Antibody Fv variants against the Anaerococcus ribonuclease P protein

A tyrosine on a β-strand, with lysines and an arginine nearby, marks this site on the protein component of ribonuclease P from Anaerococcus. The binder is an antibody Fv, with its heavy chain (HC) and light chain (LC) each numbered sequentially. All structures here are computed predictions, and outcomes come from scoring their interfaces, not from measurement.

Target: MEKRISLRKDLDFQRVYKKNKAFYNRDFTVLIKNNGLNHPRFGITISKKIGKANQRNSLKRKLREILRLNYASINGVDIVIIPKKHTTDFTYDKLKKSLGHVLSKAFKKNIVYYDK

Starting design: VH: EVQLVQSGAEVKKPGSSVKVSCKASGGTFSEDVISWVRQAPGQGLEWMGAIIVLFGVTNYAQKFQGRVTITADESTSTAYMELSSLRSEDTAVYYCARGDWSPAELGYWGQGTLVTVSS VL: NFMLTQPHSVSESPGKTVTISCTRSSGSIGEADVQWYQQRPGSAPTTVIYENSKRHSGVPDRFSGSIDSSSNSASLTISGLKTEDEADYYCQSFDYDVNVVVFGGGTKLTVL

Modelled complex:
């Protein structure tokens, strides 16, 4: 995932944790905060208790690809994605559908939208 | 082994506030969701709200919005529920419950705290 | 917002099977997982079923959970009833549109 659309610094994660809009479905917690930029930044938080390092890295890689391909052109929000334990067994397509479903809630509230 | 231990019973006057504690042991408290549920005498379970500890993110039932405050202290592995402007209908047993990552399910339950509101 | 409706009470004899229903008023029962809690008199609730059909640790296999999209409901089934199963049972789901937990009204199970 490109450096420009990645949330990388611990301080930036903490800013999202402290003040955000939260969205949930069965598979994800998604935290969203306006960032004041003209592009999104995505962070992924995966608990050590949800699997082994290789399972967590595989899940993270799939989620990064989904975000890069489908959500890189949205407005200036910082988004933290927090998958639940059972998502380590999900296929790419199942992750894409579920992540799309939870993000659709933010689209419906005009918190997330595609820029022109 | 996961355990939740709540503070002791309280008797309060109308118009006052109560703060109930819920100390967690076992597991990783920072990754927990702590929910608060009450049960009036002879009644069913009523969800009040929850906190995702790591993020400090709270959700409150509409009925309690403005009267309830849920907090967590990671250093003591303790969650708190404060209910203000108490009324006689707030007399209930108050439970904390411990879930994982989202408020959608309640896993392990505390023993309950009886709060009696009487004049 | 949706409601979960349970029968107020059910009763059955030891050794028999009982099913407790939990009907969702609007939206689909499949939109969120359903949990079941047991509460014996004077005690805190304990989790029996989570994620629709999974038994919580230590729960006997005579307890089972299911959902049915056609009736928009969840069910808790207890086979081989024992007197120790006499309790109140609550279903619970989650409203993802407003981020709240929804409980059913509870069902008192009497084992006669």

At the start, target Tyr24 is surrounded by HC Ile52, Asn59 and Pro103 and by LC Tyr96 and Asn99. HC Phe55 and Trp101 rest against target Ile82, and LC Asp33 forms a salt bridge with target Arg26. Each step makes one mutation in the running best and is compared with it.

Step 1. HC W101M, in CDR-H3, leaves predicted binding essentially unchanged. The tryptophan lies against target Ser47 and Ile82, and its backbone hydrogen-bonds to target Thr29. Methionine only grazes these residues and target Lys84. The contacts do not explain why this looser fit costs so little. The starting design remains the running best.

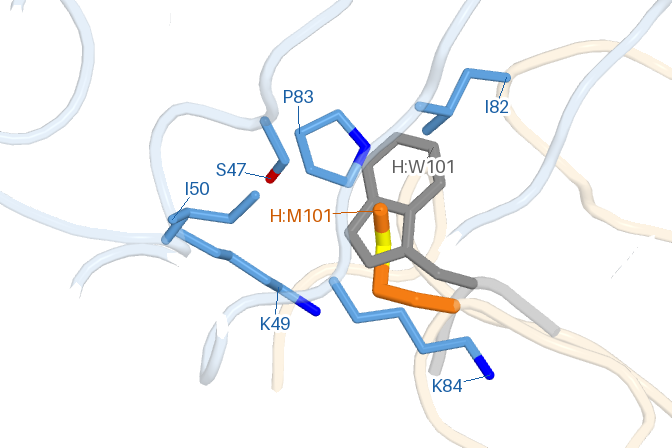
HC W101M near target Ser47, Ile82 and Lys84, with the old side chain in gray, the new one in orange and target residues in blue. These views use one predicted model apiece and draw its polar contacts as dashes; the text goes by what most predictions agree on, which may be fewer bonds.

Step 2. HC F55Y, in CDR-H2, is predicted to be harmless but brings no clear gain. Both rings contact target Tyr17 and Ile82, and tyrosine also reaches target Thr45. There appears to be room for the hydroxyl, though it makes no hydrogen bond in this model. The mutation is not carried forward.

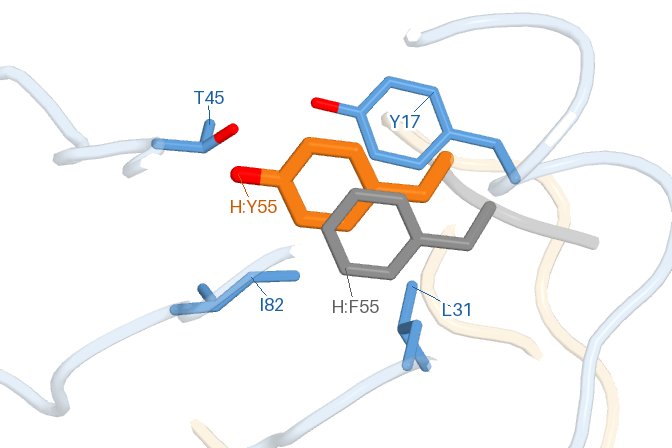
HC F55Y among target Tyr17, Leu31, Thr45 and Ile82.

Step 3. LC E31Q, in CDR-L1, is level with the running best by the score. Glutamate and glutamine both only brush target Arg26, which suggests that the charge at this position contributes little. LC Tyr96 gains a contact with that arginine to no evident benefit, and the glutamate stays.

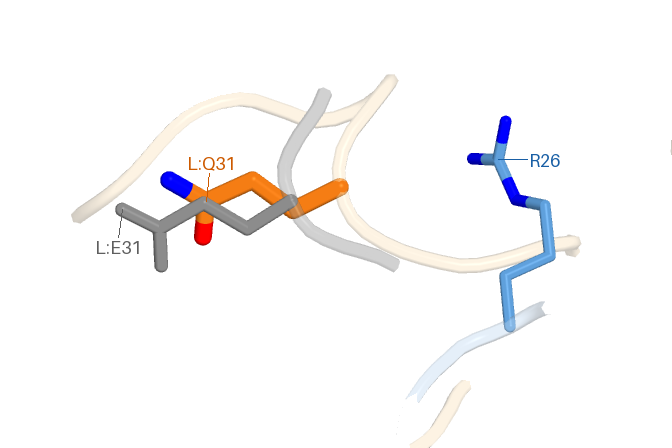
LC E31Q beside target Arg26.

Step 4. LC D97N, in CDR-L3, underperforms in silico. The aspartate makes only glancing contact with target Lys105 and Lys109, and the asparagine variant cannot be placed reliably. Opposite charges attract without close contact, so removing an acid near two lysines may explain the loss. The aspartate is kept.

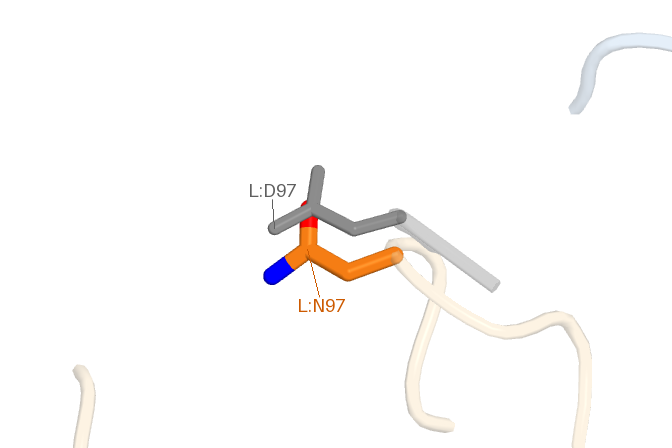
LC D97N, with no target residue close enough to be drawn.

Step 5. LC N99D, in CDR-L3, is predicted to stabilize the complex. The asparagine leans on target Tyr24 and hydrogen-bonds to the backbone of target Ala22. Aspartate keeps the ring contact and trades that bond for a salt bridge with target Lys105. The two side chains are nearly the same shape, so charge is the likely source of the gain. This variant becomes the running best.

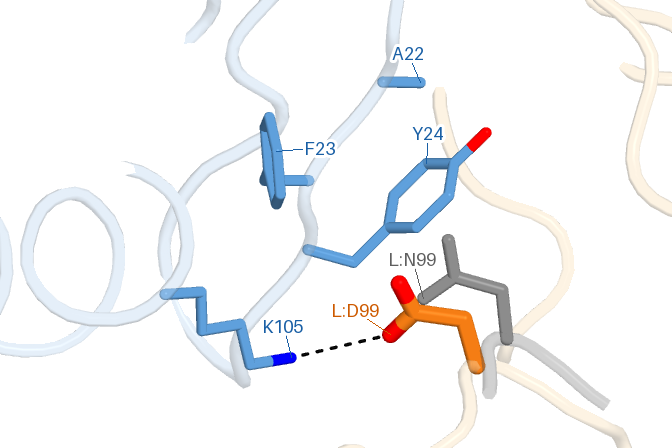
LC N99D with target Ala22, Tyr24 and Lys105.

Step 6. With LC D99W, predicted binding is greatly reduced. The aspartate contacts target Tyr24 and pairs with target Lys105, whereas the tryptophan variant has no dependable modelled position. A neutral indole cannot form the salt bridge and may also be too bulky here. LC Asp99 stays.

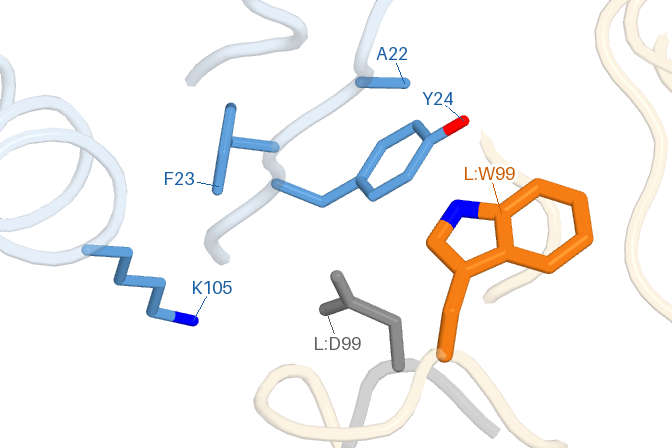
LC D99W with target Ala22, Phe23, Tyr24 and Lys105.

Step 7. LC F94W, in CDR-L3, is far inferior by the score. The phenylalanine sits against target Tyr24, and the prediction with tryptophan is too uncertain to assign contacts. The larger ring plausibly crowds the residues gathered around that tyrosine. The running best keeps phenylalanine.

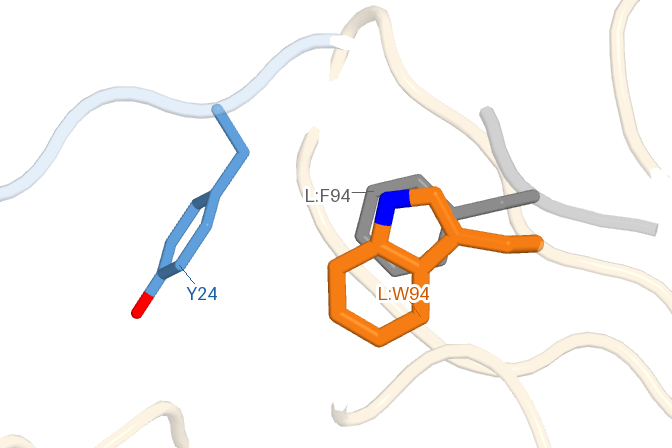
LC F94W beside target Tyr24.

Step 8. HC T28I, in CDR-H1, is predicted to be helpful. Threonine has no consistent contact with the target, while isoleucine rests on Lys49 in a target loop. Lysine carries a hydrocarbon stretch below its charged tip, which probably suits the larger, nonpolar side chain. HC Ile28 joins LC Asp99 in the running best.

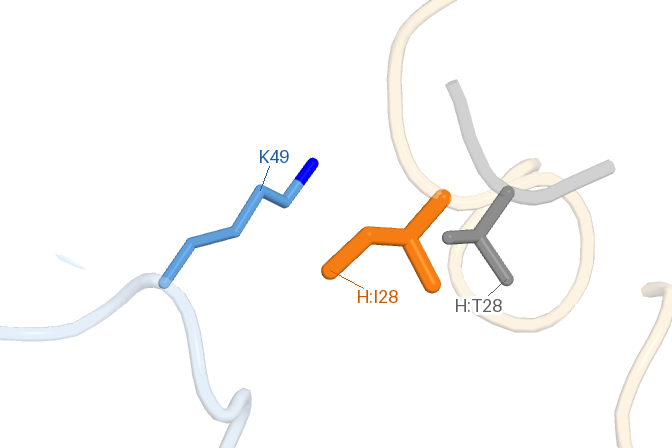
HC T28I beside target Lys49.

Step 9. LC D99L is predicted to destabilize the complex severely. No trustworthy arrangement emerges to replace the aspartate's contacts with target Tyr24 and Lys105. Leucine branches as aspartate does and is much smaller than tryptophan, so the lost charge looks a better explanation than bulk alone. The mutation is dropped.

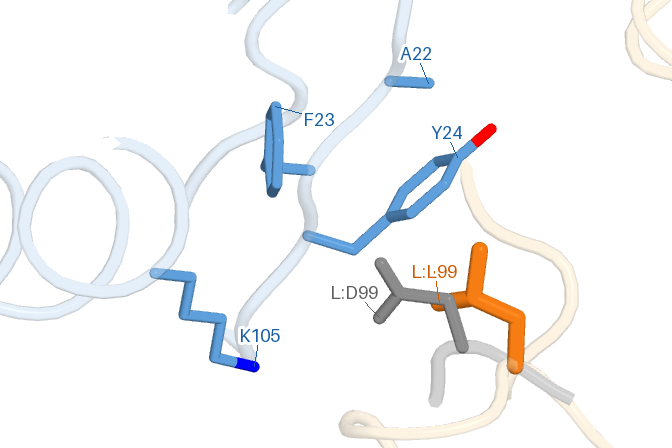
LC D99L with target Ala22, Tyr24 and Lys105.

Step 10. LC D99N, which restores the starting residue, underperforms by a wide margin in silico. Asparagine still touches target Tyr24 but lacks the salt bridge to target Lys105. Elsewhere, HC Phe55 loses target Val80, HC Trp101 loses target Thr45, and packing against target Arg26 shifts from LC Tyr96 to LC Asp33. The salt bridge may therefore help seat the whole Fv. Aspartate is retained.

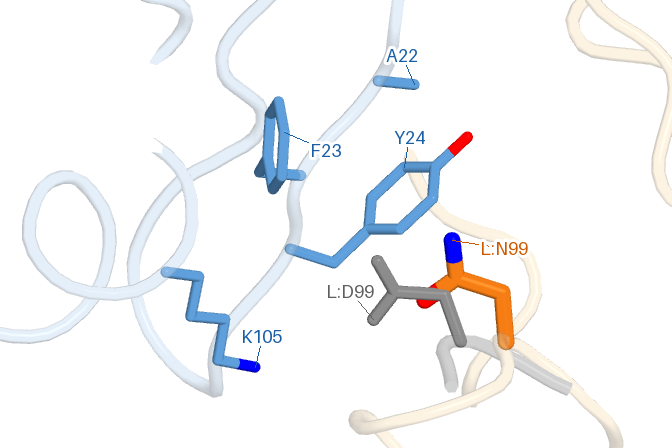
LC D99N with target Ala22, Tyr24 and Lys105.

Step 11. HC F55Y, now made alongside HC Ile28 and LC Asp99, outperforms the running best in silico. Tyrosine preserves the phenylalanine's contacts with target Tyr17, Leu31, Val80 and Ile82 and adds a hydrogen bond to target Thr45. HC Val57 also gains contact with target Lys21. The same mutation is neutral in step 2, where the ring touches fewer residues, so it may now sit deeply enough for the hydroxyl to find a partner. HC Tyr55 is carried forward.

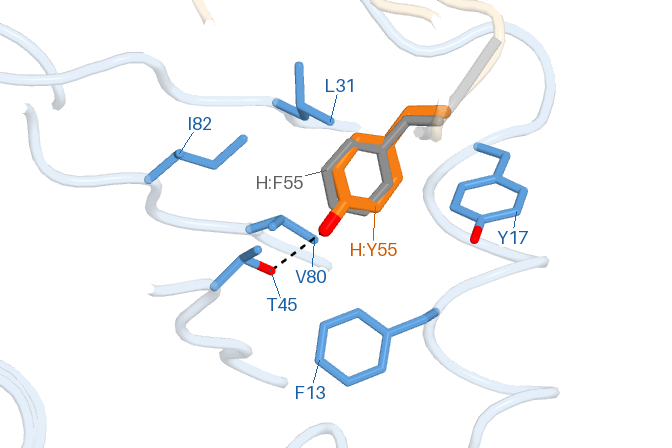
HC F55Y among target Phe13, Tyr17, Leu31, Thr45, Val80 and Ile82.

Step 12. After LC F94I, predicted binding is about the same. Isoleucine gives up the phenylalanine's contact with target Tyr24 and finds no lasting substitute. New hydrogen bonds, from HC Ser102 to target Lys84 and from LC Asp99 to the backbone of target Tyr24, may compensate. This position seems to tolerate a smaller residue better than a larger one. LC Phe94 remains.

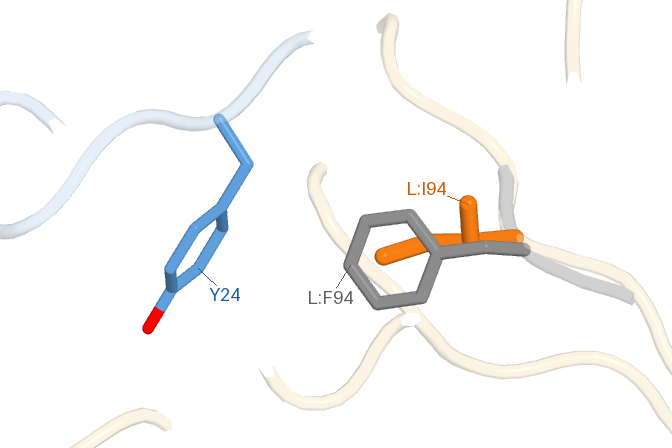
LC F94I beside target Tyr24.

Step 13. LC D99K is predicted to be very harmful. It removes the acid that touches target Tyr24 and pairs with target Lys105, and the variant's placement is unresolved. Repulsion between the two lysines could add to the cost of the missing salt bridge. The running best is unchanged.

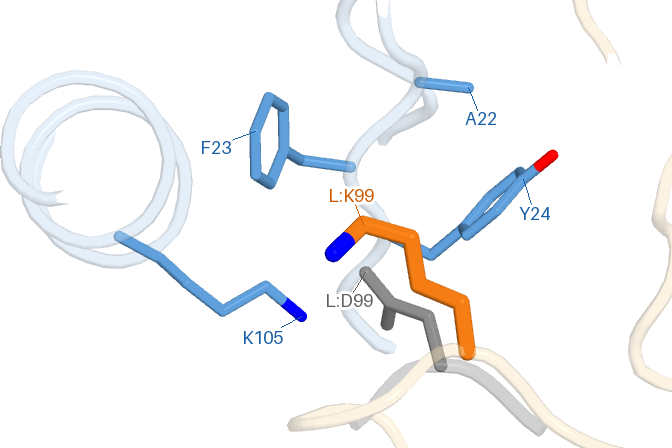
LC D99K laid onto the earlier design's pose, with target Ala22, Tyr24 and Lys105.

Step 14. HC I52V, in CDR-H2, is superior by the score. Isoleucine presses against target Tyr24, whereas valine, one carbon smaller, only skims it and target Ala22. HC Asn59 loses its hydrogen bond to target Tyr24, and LC Asp99 gains one to that residue's backbone. Lighter contact does not itself explain a gain, but the extra room may let the target strand settle closer to CDR-L3. HC Val52 enters the running best.

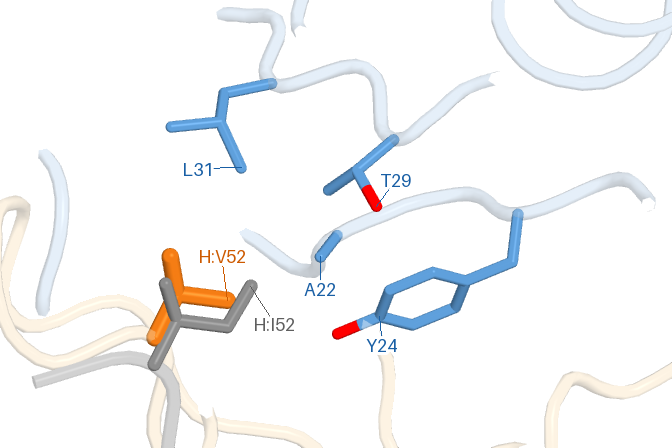
HC I52V with target Ala22, Tyr24, Thr29 and Leu31.

Step 15. HC S102W, in CDR-H3, sharply reduces predicted binding. The serine fits against target Tyr24, while the tryptophan variant yields no reliable geometry. As in step 7, a large ring next to this tyrosine probably cannot be accommodated. Serine is kept.

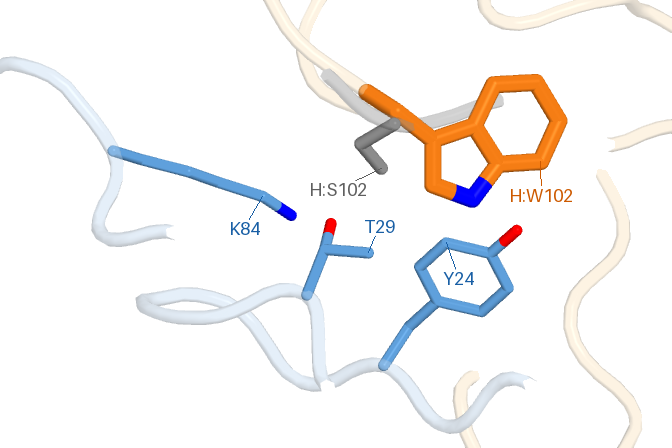
HC S102W with target Tyr24, Thr29 and Lys84.

Step 16. LC D99Y is far inferior by the score. The aspartate now contacts target Tyr24, hydrogen-bonds to its backbone and pairs with target Lys105. The tyrosine variant cannot be positioned with confidence, and a bulky neutral ring is unlikely to reproduce those interactions. LC Asp99 stays.

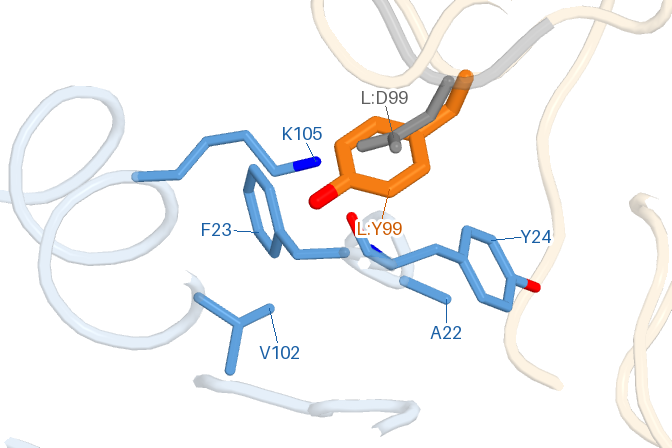
LC D99Y laid onto the earlier design's pose, with target Tyr24, Val102 and Lys105.

The best design overall is the variant from step 14, which carries HC T28I, I52V and F55Y together with LC N99D. It far outperforms the start in silico, and its interface is predicted with confidence.

Final design: VH: EVQLVQSGAEVKKPGSSVKVSCKASGGIFSEDVISWVRQAPGQGLEWMGAIVVLYGVTNYAQKFQGRVTITADESTSTAYMELSSLRSEDTAVYYCARGDWSPAELGYWGQGTLVTVSS VL: NFMLTQPHSVSESPGKTVTISCTRSSGSIGEADVQWYQQRPGSAPTTVIYENSKRHSGVPDRFSGSIDSSSNSASLTISGLKTEDEADYYCQSFDYDVDVVVFGGGTKLTVL

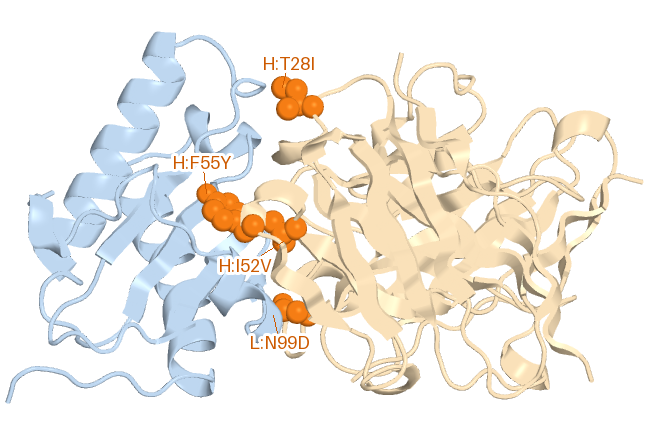
The whole final complex, with the target in pale blue, the binder in pale orange and the side chains that differ from the start as orange spheres.

The predictions favor a binder that encloses target Tyr24 without crowding it. HC Ser102 and Pro103 and LC Phe94, Tyr96 and Asp99 line that residue, and valine is preferred to isoleucine at HC 52. They also favor acids facing the target's basic side chains. The clearest case is LC Asp99 with target Lys105, where every alternative tried fares worse. The final model also pairs LC Asp33 with target Arg26, and HC Glu31 and Asp100 with target Lys49, though no step tests those pairs.

On the hydrophobic patch of target Phe13, Leu31, Val80 and Ile82, the preferred residue at HC 55 is tyrosine, apparently provided it can hydrogen-bond to target Thr45. At the edge of the site, isoleucine at HC 28 adds nonpolar contact with target Lys49. The predictions argue against neutral or positive residues at LC 99, against neutralizing LC Asp97, and against tryptophan at LC 94 or HC 102.